Q: The target is a FaeA/PapI family transcriptional regulator from Streptomyces: MIPSDTRLALIDRATDLVGSHRISPTVLTAFVRHLRRCDLDVREWHLTDDFAASAGMTHYQARPALAQLVHTGLVERTAIQRRINRQDRRLIAYRLAPHDAQEGAGQ

The starting design is an 85-residue minibinder: MSELTESEREFEKLKLLLKDIAEHFKKEGVDVKEAAKEFASMVYNIFGGELDESELRELAELFIKEMGLSDSESEEFRKIVEKLQ

Here is the predicted structure of the unmutated complex.
Amino acid sequence: MIPSDTRLALIDRATDLVGSHRISPTVLTAFVRHLRRCDLDVREWHLTDDFAASAGMTHYQARPALAQLVHTGLVERTAIQRRINRQDRRLIAYRLAPHDAQEGAGQ
Amino acid sequence: MSELTESEREFEKLKLLLKDIAEHFKKEGVDVKEAAKEFASMVYNIFGGELDESELRELAELFIKEMGLSDSESEEFRKIVEKLQ
């Protein structure tokens, strides 16, 4: 379940983005599925494959979806360090952007 | 300030979002089965099943109207949404 303190802000922003044709409804729906699966920790960073799994899409579908979500400001992107197979790797990760960051305001 | 719940405000704003989504699907000629799946996914994932039957029916009828579905398409839409409850 998406936390209730997030739902109103998400609906407002999503309405603006869909109404102005800045996000496709299919990408928005996939993102909402992802957020429900993250309901205990919506602020955690997720890799492309984590998003794809939780959103119910392939890796190939997830990459352009995340690009659109980042472009609209719904999602923020960063580099993280993660140990994989005993090696530190620099990976690109994604999470729900804070409401203030979505509007361009500081936190 | 009113004692209206945040949930009631969310419901009214969800109607606006669903109208925009339905208009997109209408323009793109999205199949009724896919439209019903996307509708149900949006509603259930945002509210987590917190809507009663009356509220869900209201959202579904709004979406059907905005998409301009035929009578047979509307019936198929309703059946799919009800199955996903």

What is the site like?

A: It is mostly helical. The target offers nonpolar side chains such as Leu8, Ile11, Val18, Pro25, Leu28 and Val32, alongside polar Thr15 and Thr29 and charged Arg7, Asp12 and Arg36. Every structure and binding outcome discussed here is computed rather than measured.

Q: Each trial edits the parent, the best binder so far. The start has no reliable pose, so its contacts are unknown. Is L14E/E38D/E50T, spanning helix 1, helix 2 and a loop, a stronger or weaker binder?

A: Weaker, by prediction, so the start remains the parent. The variant cannot be placed reliably either, leaving no contacts to explain the drop.

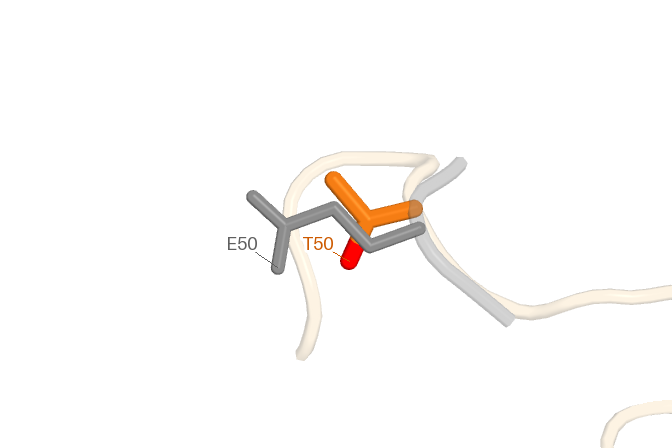
E50T, with the old binder laid onto the new pose, the old side chain gray and the new one orange; target residues, blue in close-ups, are too distant to draw here. These views use one predicted model apiece and draw its polar contacts as dashes; the text counts only contacts that most of the models share.

Q: Does binding rise after N45S/S54A, in helices 2 and 3 of that same unplaced parent?

A: Yes, predicted binding rises, and both edits carry forward. A pose emerges with binder Ser45 against target Val32 and Arg36, while binder Ala54 makes no lasting contact. The smaller serine may let helix 2 settle closer, though neither edit is tested alone.

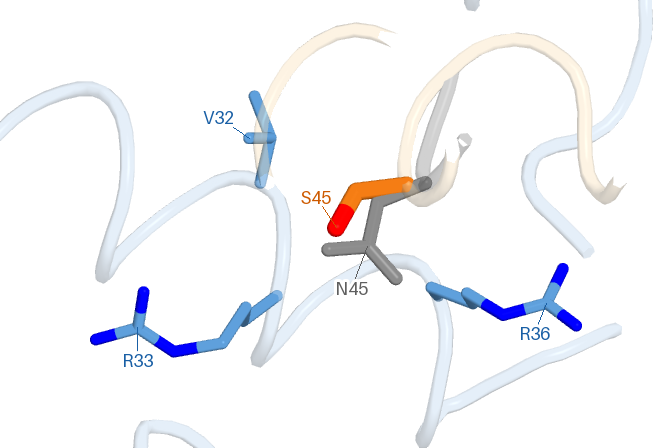
N45S with target Val32, Arg33 and Arg36.

Q: Binder Leu16 in helix 1 grazes target Thr15, Glu38 hydrogen-bonds to target Thr29, and Ser74 in helix 4 has no steady partner. Give me a call on L16K/E38Q/S74A: keep, cut, or indifferent?

A: Keep all three; modelled binding improves. Lys16 rests against target Thr15, Gln38 retains the hydrogen bond, and Ala74 stays out of contact. A neutral amide may suit target Thr29 because it is cheaper to bury than a charge, but the credit cannot be divided.

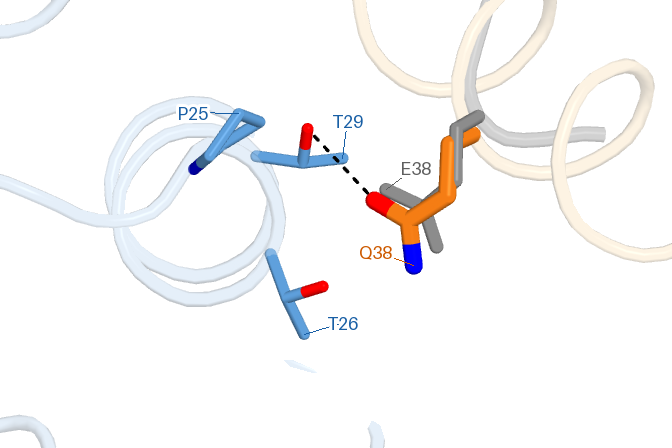
E38Q with target Pro25, Thr26 and Thr29.

Q: In helix 1, Lys13 touches target Leu8 and Ile11 and forms a salt bridge with Asp12. Binder Lys16 and Ile21 meet target Thr15 and Pro25, respectively. Should K13M/K16L/I21V go into affinity maturation?

A: No; it seems to undermine predicted binding. Met13 loses the bridge and target Ile11, Leu16 only brushes its threonine, and Val21 still meets the proline. Binder Met42 also loses target Val32. Both the missing charge pair and looser packing could contribute.

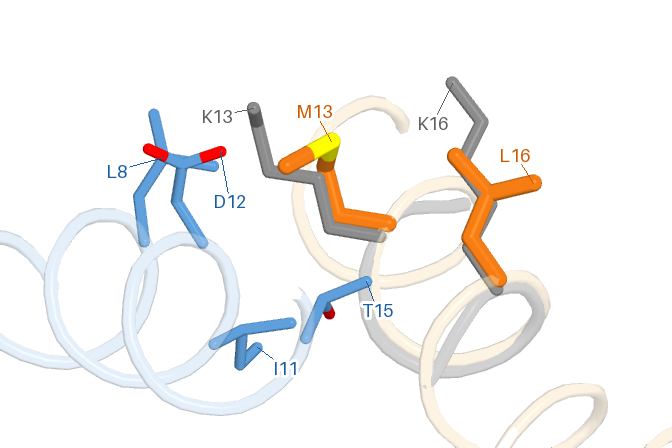
K13M and K16L with target Leu8, Ile11, Asp12 and Thr15.

Q: Lys27 in helix 1 just reaches target His21, and Gln38 hydrogen-bonds to target Thr29. Is K27R/Q38L harmful or helpful to the complex?

A: Very harmful, in the model. Arg27 gains a hydrogen bond to target His21, but Leu38 can only lean on target Thr29. Covering that hydroxyl without giving it a partner is a plausible cost.

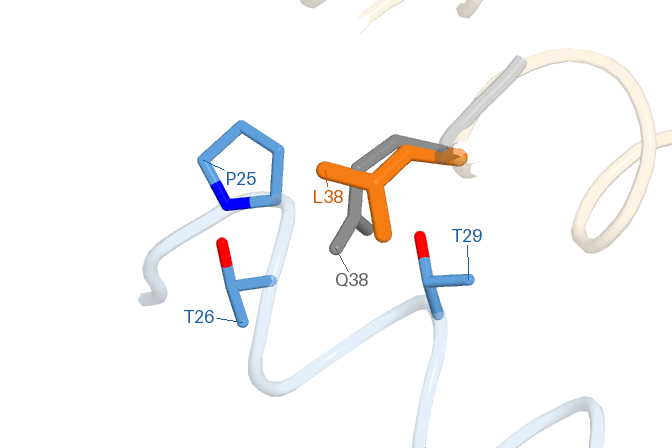
Q38L with target Pro25, Thr26 and Thr29.

Q: Also in helix 1, Glu10 pairs with target Arg7 and touches Leu8. Binder His24 contacts target Val18 and Pro25 and hydrogen-bonds to His21. What's the binding outcome of E10W/H24S?

A: A large predicted reduction. Trp10 lies against target Leu8 and Ile11, while Ser24 keeps only target Pro25. The added nonpolar contact apparently cannot repay the lost salt bridge and histidine contacts.

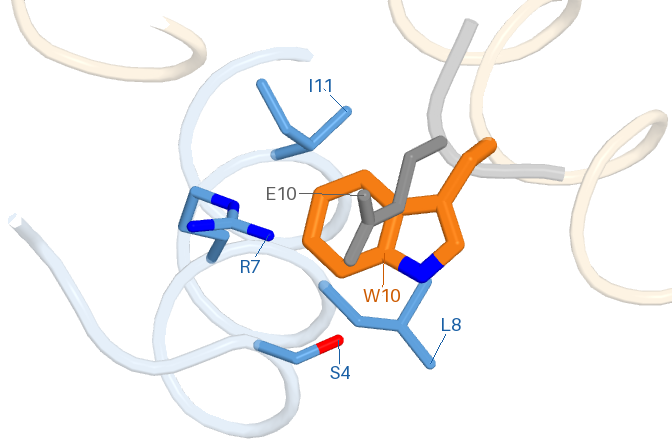
E10W with target Ser4, Arg7, Leu8 and Ile11.

Q: Midway along helix 1, Leu17 nestles among target Ala14, Thr15, Val18 and Leu28. Binder Lys16 meets target Thr15, and Asp20 meets target Val18. Is K16R/L17E/D20N stronger or weaker than the parent?

A: Far weaker by prediction, with no dependable pose. The likeliest culprit is Glu17, which would put a charge into a largely nonpolar patch, though the edits are not separated here.

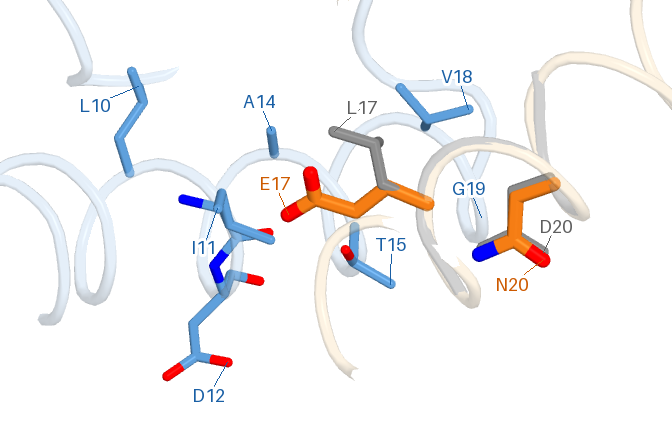
L17E and D20N laid onto the parent's pose, with target Ala14, Thr15, Val18 and their neighbours.

Q: Met42 in helix 2 lies across target Leu28, Thr29 and Val32. Does binding rise after M42I alone?

A: No, computed binding falls. Ile42 only skims those three residues, although binder Gln38 gains a hydrogen bond to target Thr26. Isoleucine is nonpolar too, but shorter and branched near the backbone, so methionine's reach and flexibility probably matter.

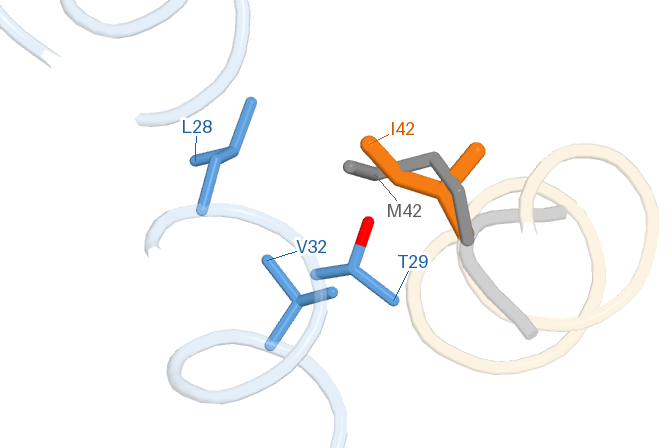
M42I with target Leu28, Thr29 and Val32.

Q: One turn further along, binder Ile46 contacts target Arg7, Ile11 and Val32. Met42 covers its patch, and Lys13 pairs with target Asp12. Your call on K13H/M42Y/I46D: keep, cut, or indifferent?

A: Cut; predicted binding worsens sharply, and the pose becomes uncertain. Aspartate would bring charge to a nonpolar surface, tyrosine may be too bulky, and mostly neutral histidine is a poor salt-bridge partner. Any of these could be responsible.

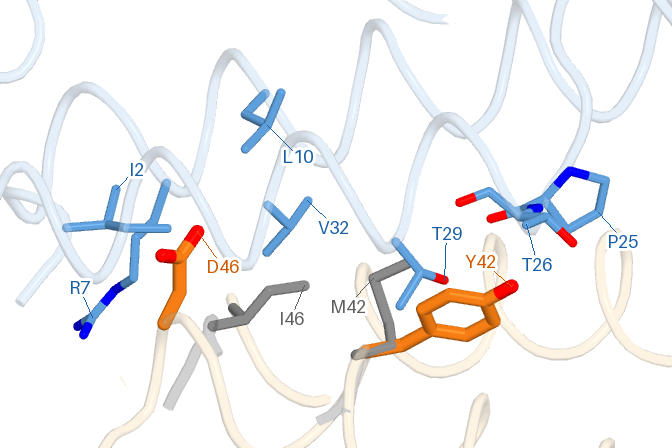
I46D and M42Y laid onto the parent's pose, with target residues including Arg7, Thr29 and Val32.

Q: Leu17 sits in its patch around target Ala14 and Thr15, and loop residue Glu50 forms a salt bridge with target Arg7. Should L17I/E50I go into affinity maturation?

A: No; it is expected to undermine binding badly, and no trustworthy pose remains. Ile50 cannot make the salt bridge, and the different branching of Ile17 may fit poorly.

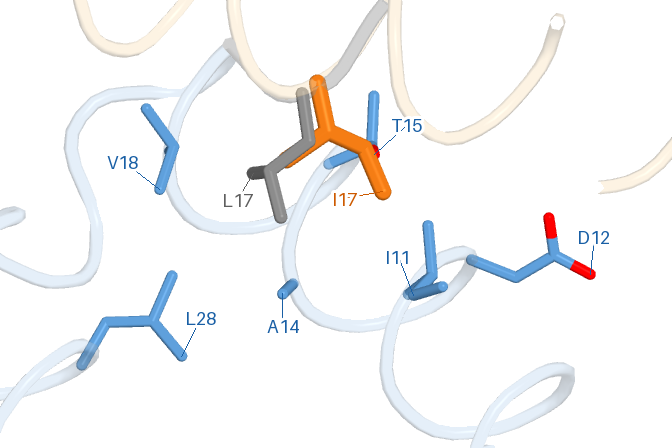
L17I laid onto the parent's pose, with target residues including Ala14, Thr15, Val18 and Leu28.

Q: Glu6 in helix 1 brushes target Ser4. In helix 2, Met42 covers target Leu28, Thr29 and Val32, while binder Tyr44 leans on target Arg36. Is E6A/M42S/Y44H harmful or helpful?

A: Strongly harmful in the prediction, which no longer places the binder with confidence. Serine is too small to fill methionine's space, echoing M42I, but the other edits may add to the loss.

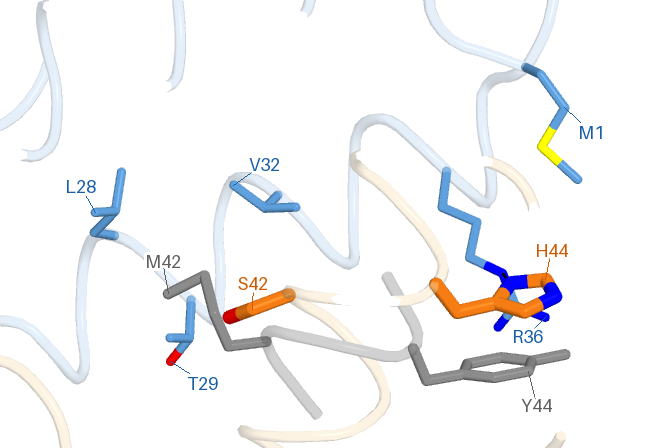
M42S and Y44H with target Met1, Leu28, Thr29, Val32 and Arg36.

Q: Binder Asp20 rests against target Val18. What's the binding outcome of D20N on its own?

A: A predicted improvement, making this the new parent. Asn20 keeps target Val18, adds Gly19 and hydrogen-bonds to the backbone of Thr15. Its amide can donate a hydrogen bond where aspartate cannot, which likely explains the gain. In K16R/L17E/D20N, the companion edits presumably masked this benefit.

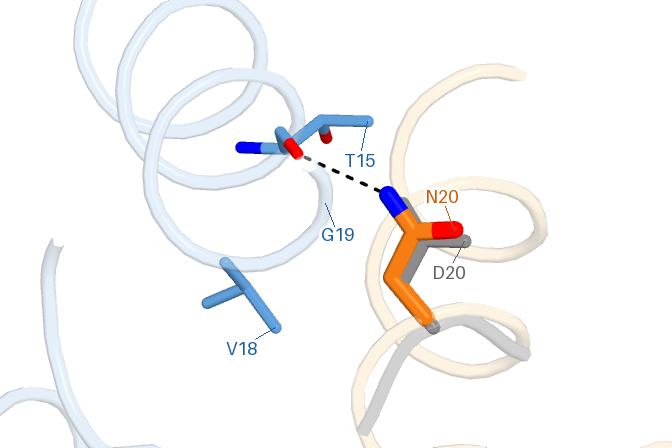
D20N with target Thr15, Val18 and Gly19.

Q: In this parent, Lys16 only grazes target Thr15, and Ile21 sits against target Pro25. Is K16L/I21K a stronger or weaker binder?

A: Much weaker as modelled, with no reliable pose. A charged lysine probably suits the nonpolar proline ring poorly, although Leu16 also appears in an earlier losing variant and may share the blame.

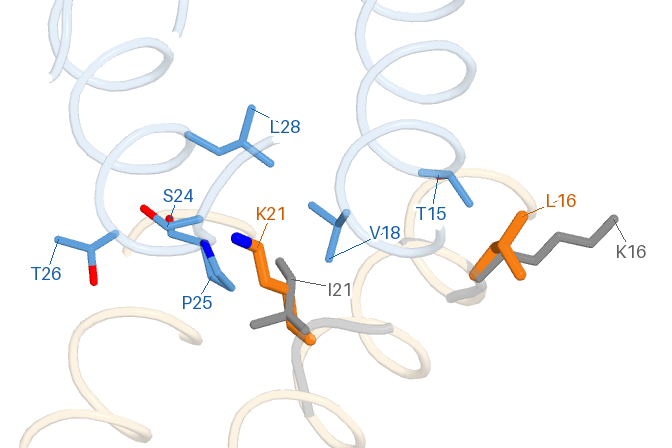
I21K and K16L laid onto the parent's pose, with target residues including Thr15, Val18 and Pro25.

Q: Leu14 has only slight contact with target Ile11, and Arg57 in helix 3 has no steady partner. Binder His24 touches target Val18 and Pro25 and hydrogen-bonds to His21. Does binding rise after L14F/H24A/R57E?

A: Yes, it rises in the prediction, and all three edits join the parent. Phe14 presses on target Ile11, Ala24 keeps only target Pro25, and Glu57 finds no partner. Binder Glu10 gains packing against target Arg7, while binder Tyr44 loses a hydrogen bond to target Arg36. The larger ring may fill a gap well enough to outweigh the lost bonds, but its effect is not isolated.

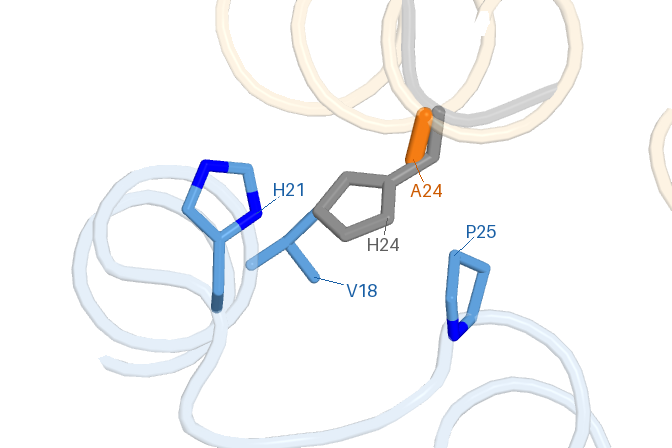
H24A with target Val18, His21 and Pro25.

Q: Binder Glu10 and Lys13 form salt bridges with target Arg7 and Asp12, respectively, and both touch target Leu8. Is E10D/K13R a keep, a cut, or indifferent?

A: Cut; computed binding worsens greatly, and the pose shifts. Asp10 hydrogen-bonds to target Ser4 but sits near the like charge of target Asp5, which now pairs with Arg13. Both original bridges go, as do the Phe14 contact and Asn20 hydrogen bond, while binder Leu17 and Ile21 find new neighbours. The charges are unchanged, so side-chain length and shape seem to keep helix 1 aligned.

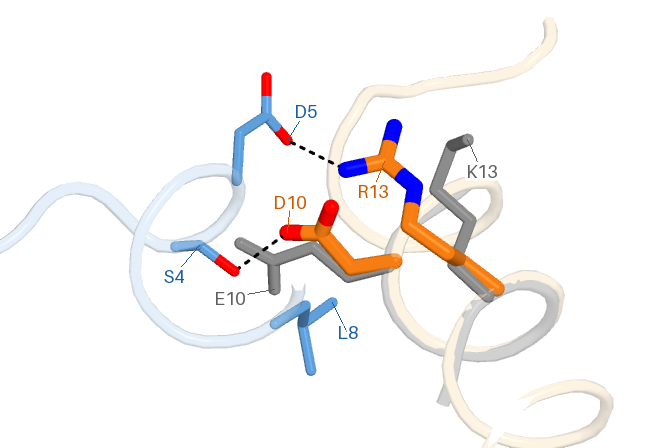
E10D and K13R, with the old binder laid onto the new pose, beside target Ser4, Asp5 and Leu8.

Q: Gly48, in the binder's loop, lightly touches target Arg36. Should G48D go into affinity maturation?

A: Optional; predicted binding seems unaffected, and the parent stays. Asp48 forms a salt bridge with target Arg36 and touches Met1. However, target Arg7 loses its bridge to binder Glu50 and its hydrogen bond to the backbone of binder Ile46. The gains and losses may cancel.

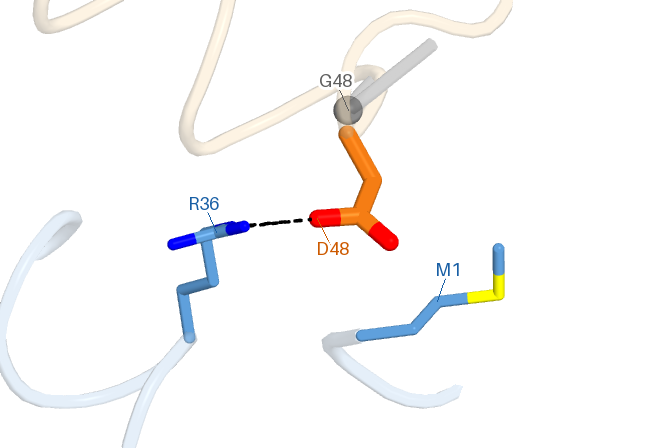
G48D with target Met1 and Arg36.

Q: Binder Tyr44 now only skims target Arg36. Is Y44L harmful or helpful?

A: Neither; it is roughly neutral in the model and is not carried forward. Leu44 makes the same faint contact, and binder Ile46 loses target Ile11. Position 44 appears peripheral in this parent.

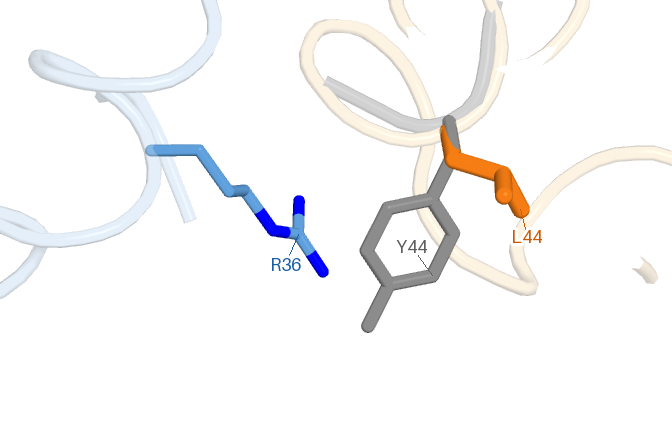
Y44L with target Arg36.

Q: Which design is best overall?

A: The one carrying L14F/L16K/D20N/H24A/E38Q/N45S/S54A/R57E/S74A. It has a confidently modelled interface and is predicted to bind far better than the start: MSELTESEREFEKFKKLLKNIAEAFKKEGVDVKEAAKQFASMVYSIFGGELDEAELEELAELFIKEMGLSDSEAEEFRKIVEKLQ

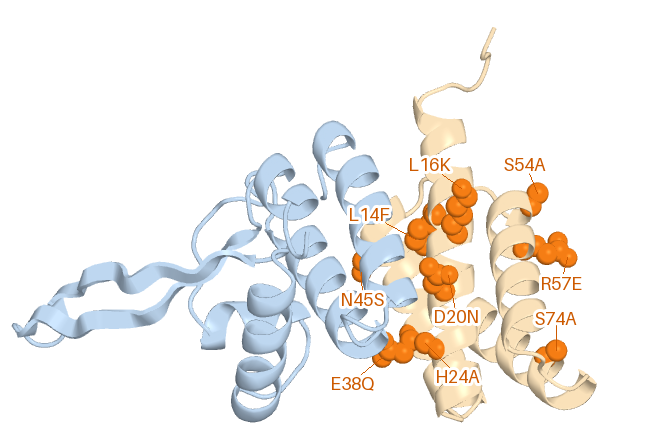
The whole final complex, with the target pale blue, the binder pale orange and side chains that differ from the start as orange spheres.

Q: What does this target want from a binder?

A: The predictions favor a nonpolar core supplied by helices 1 and 2. Binder Phe14 covers target Ile11, Leu17 meets target Ala14 and Thr15, and binder Ile21, Ala24 and Phe25 gather at target Pro25. A long, flexible Met42 spans target Leu28, Thr29 and Val32, with the binder's small Ser45 and nonpolar Ile46 also against that valine.

Around the core, they favor precisely placed polar groups: glutamates at binder positions 10 and 50 for target Arg7, lysine at 13 for target Asp12, and neutral amides at 20 and 38 for the target's Thr15 backbone and Thr29.

They disfavor shortening binder Met42, putting charge at 17, 21 or 46, removing the hydrogen bond at 38, and reshaping the salt bridges even with charge preserved. Of those warnings, only the one about Met42 rests on an isolated edit; the others are inferred from edits made together.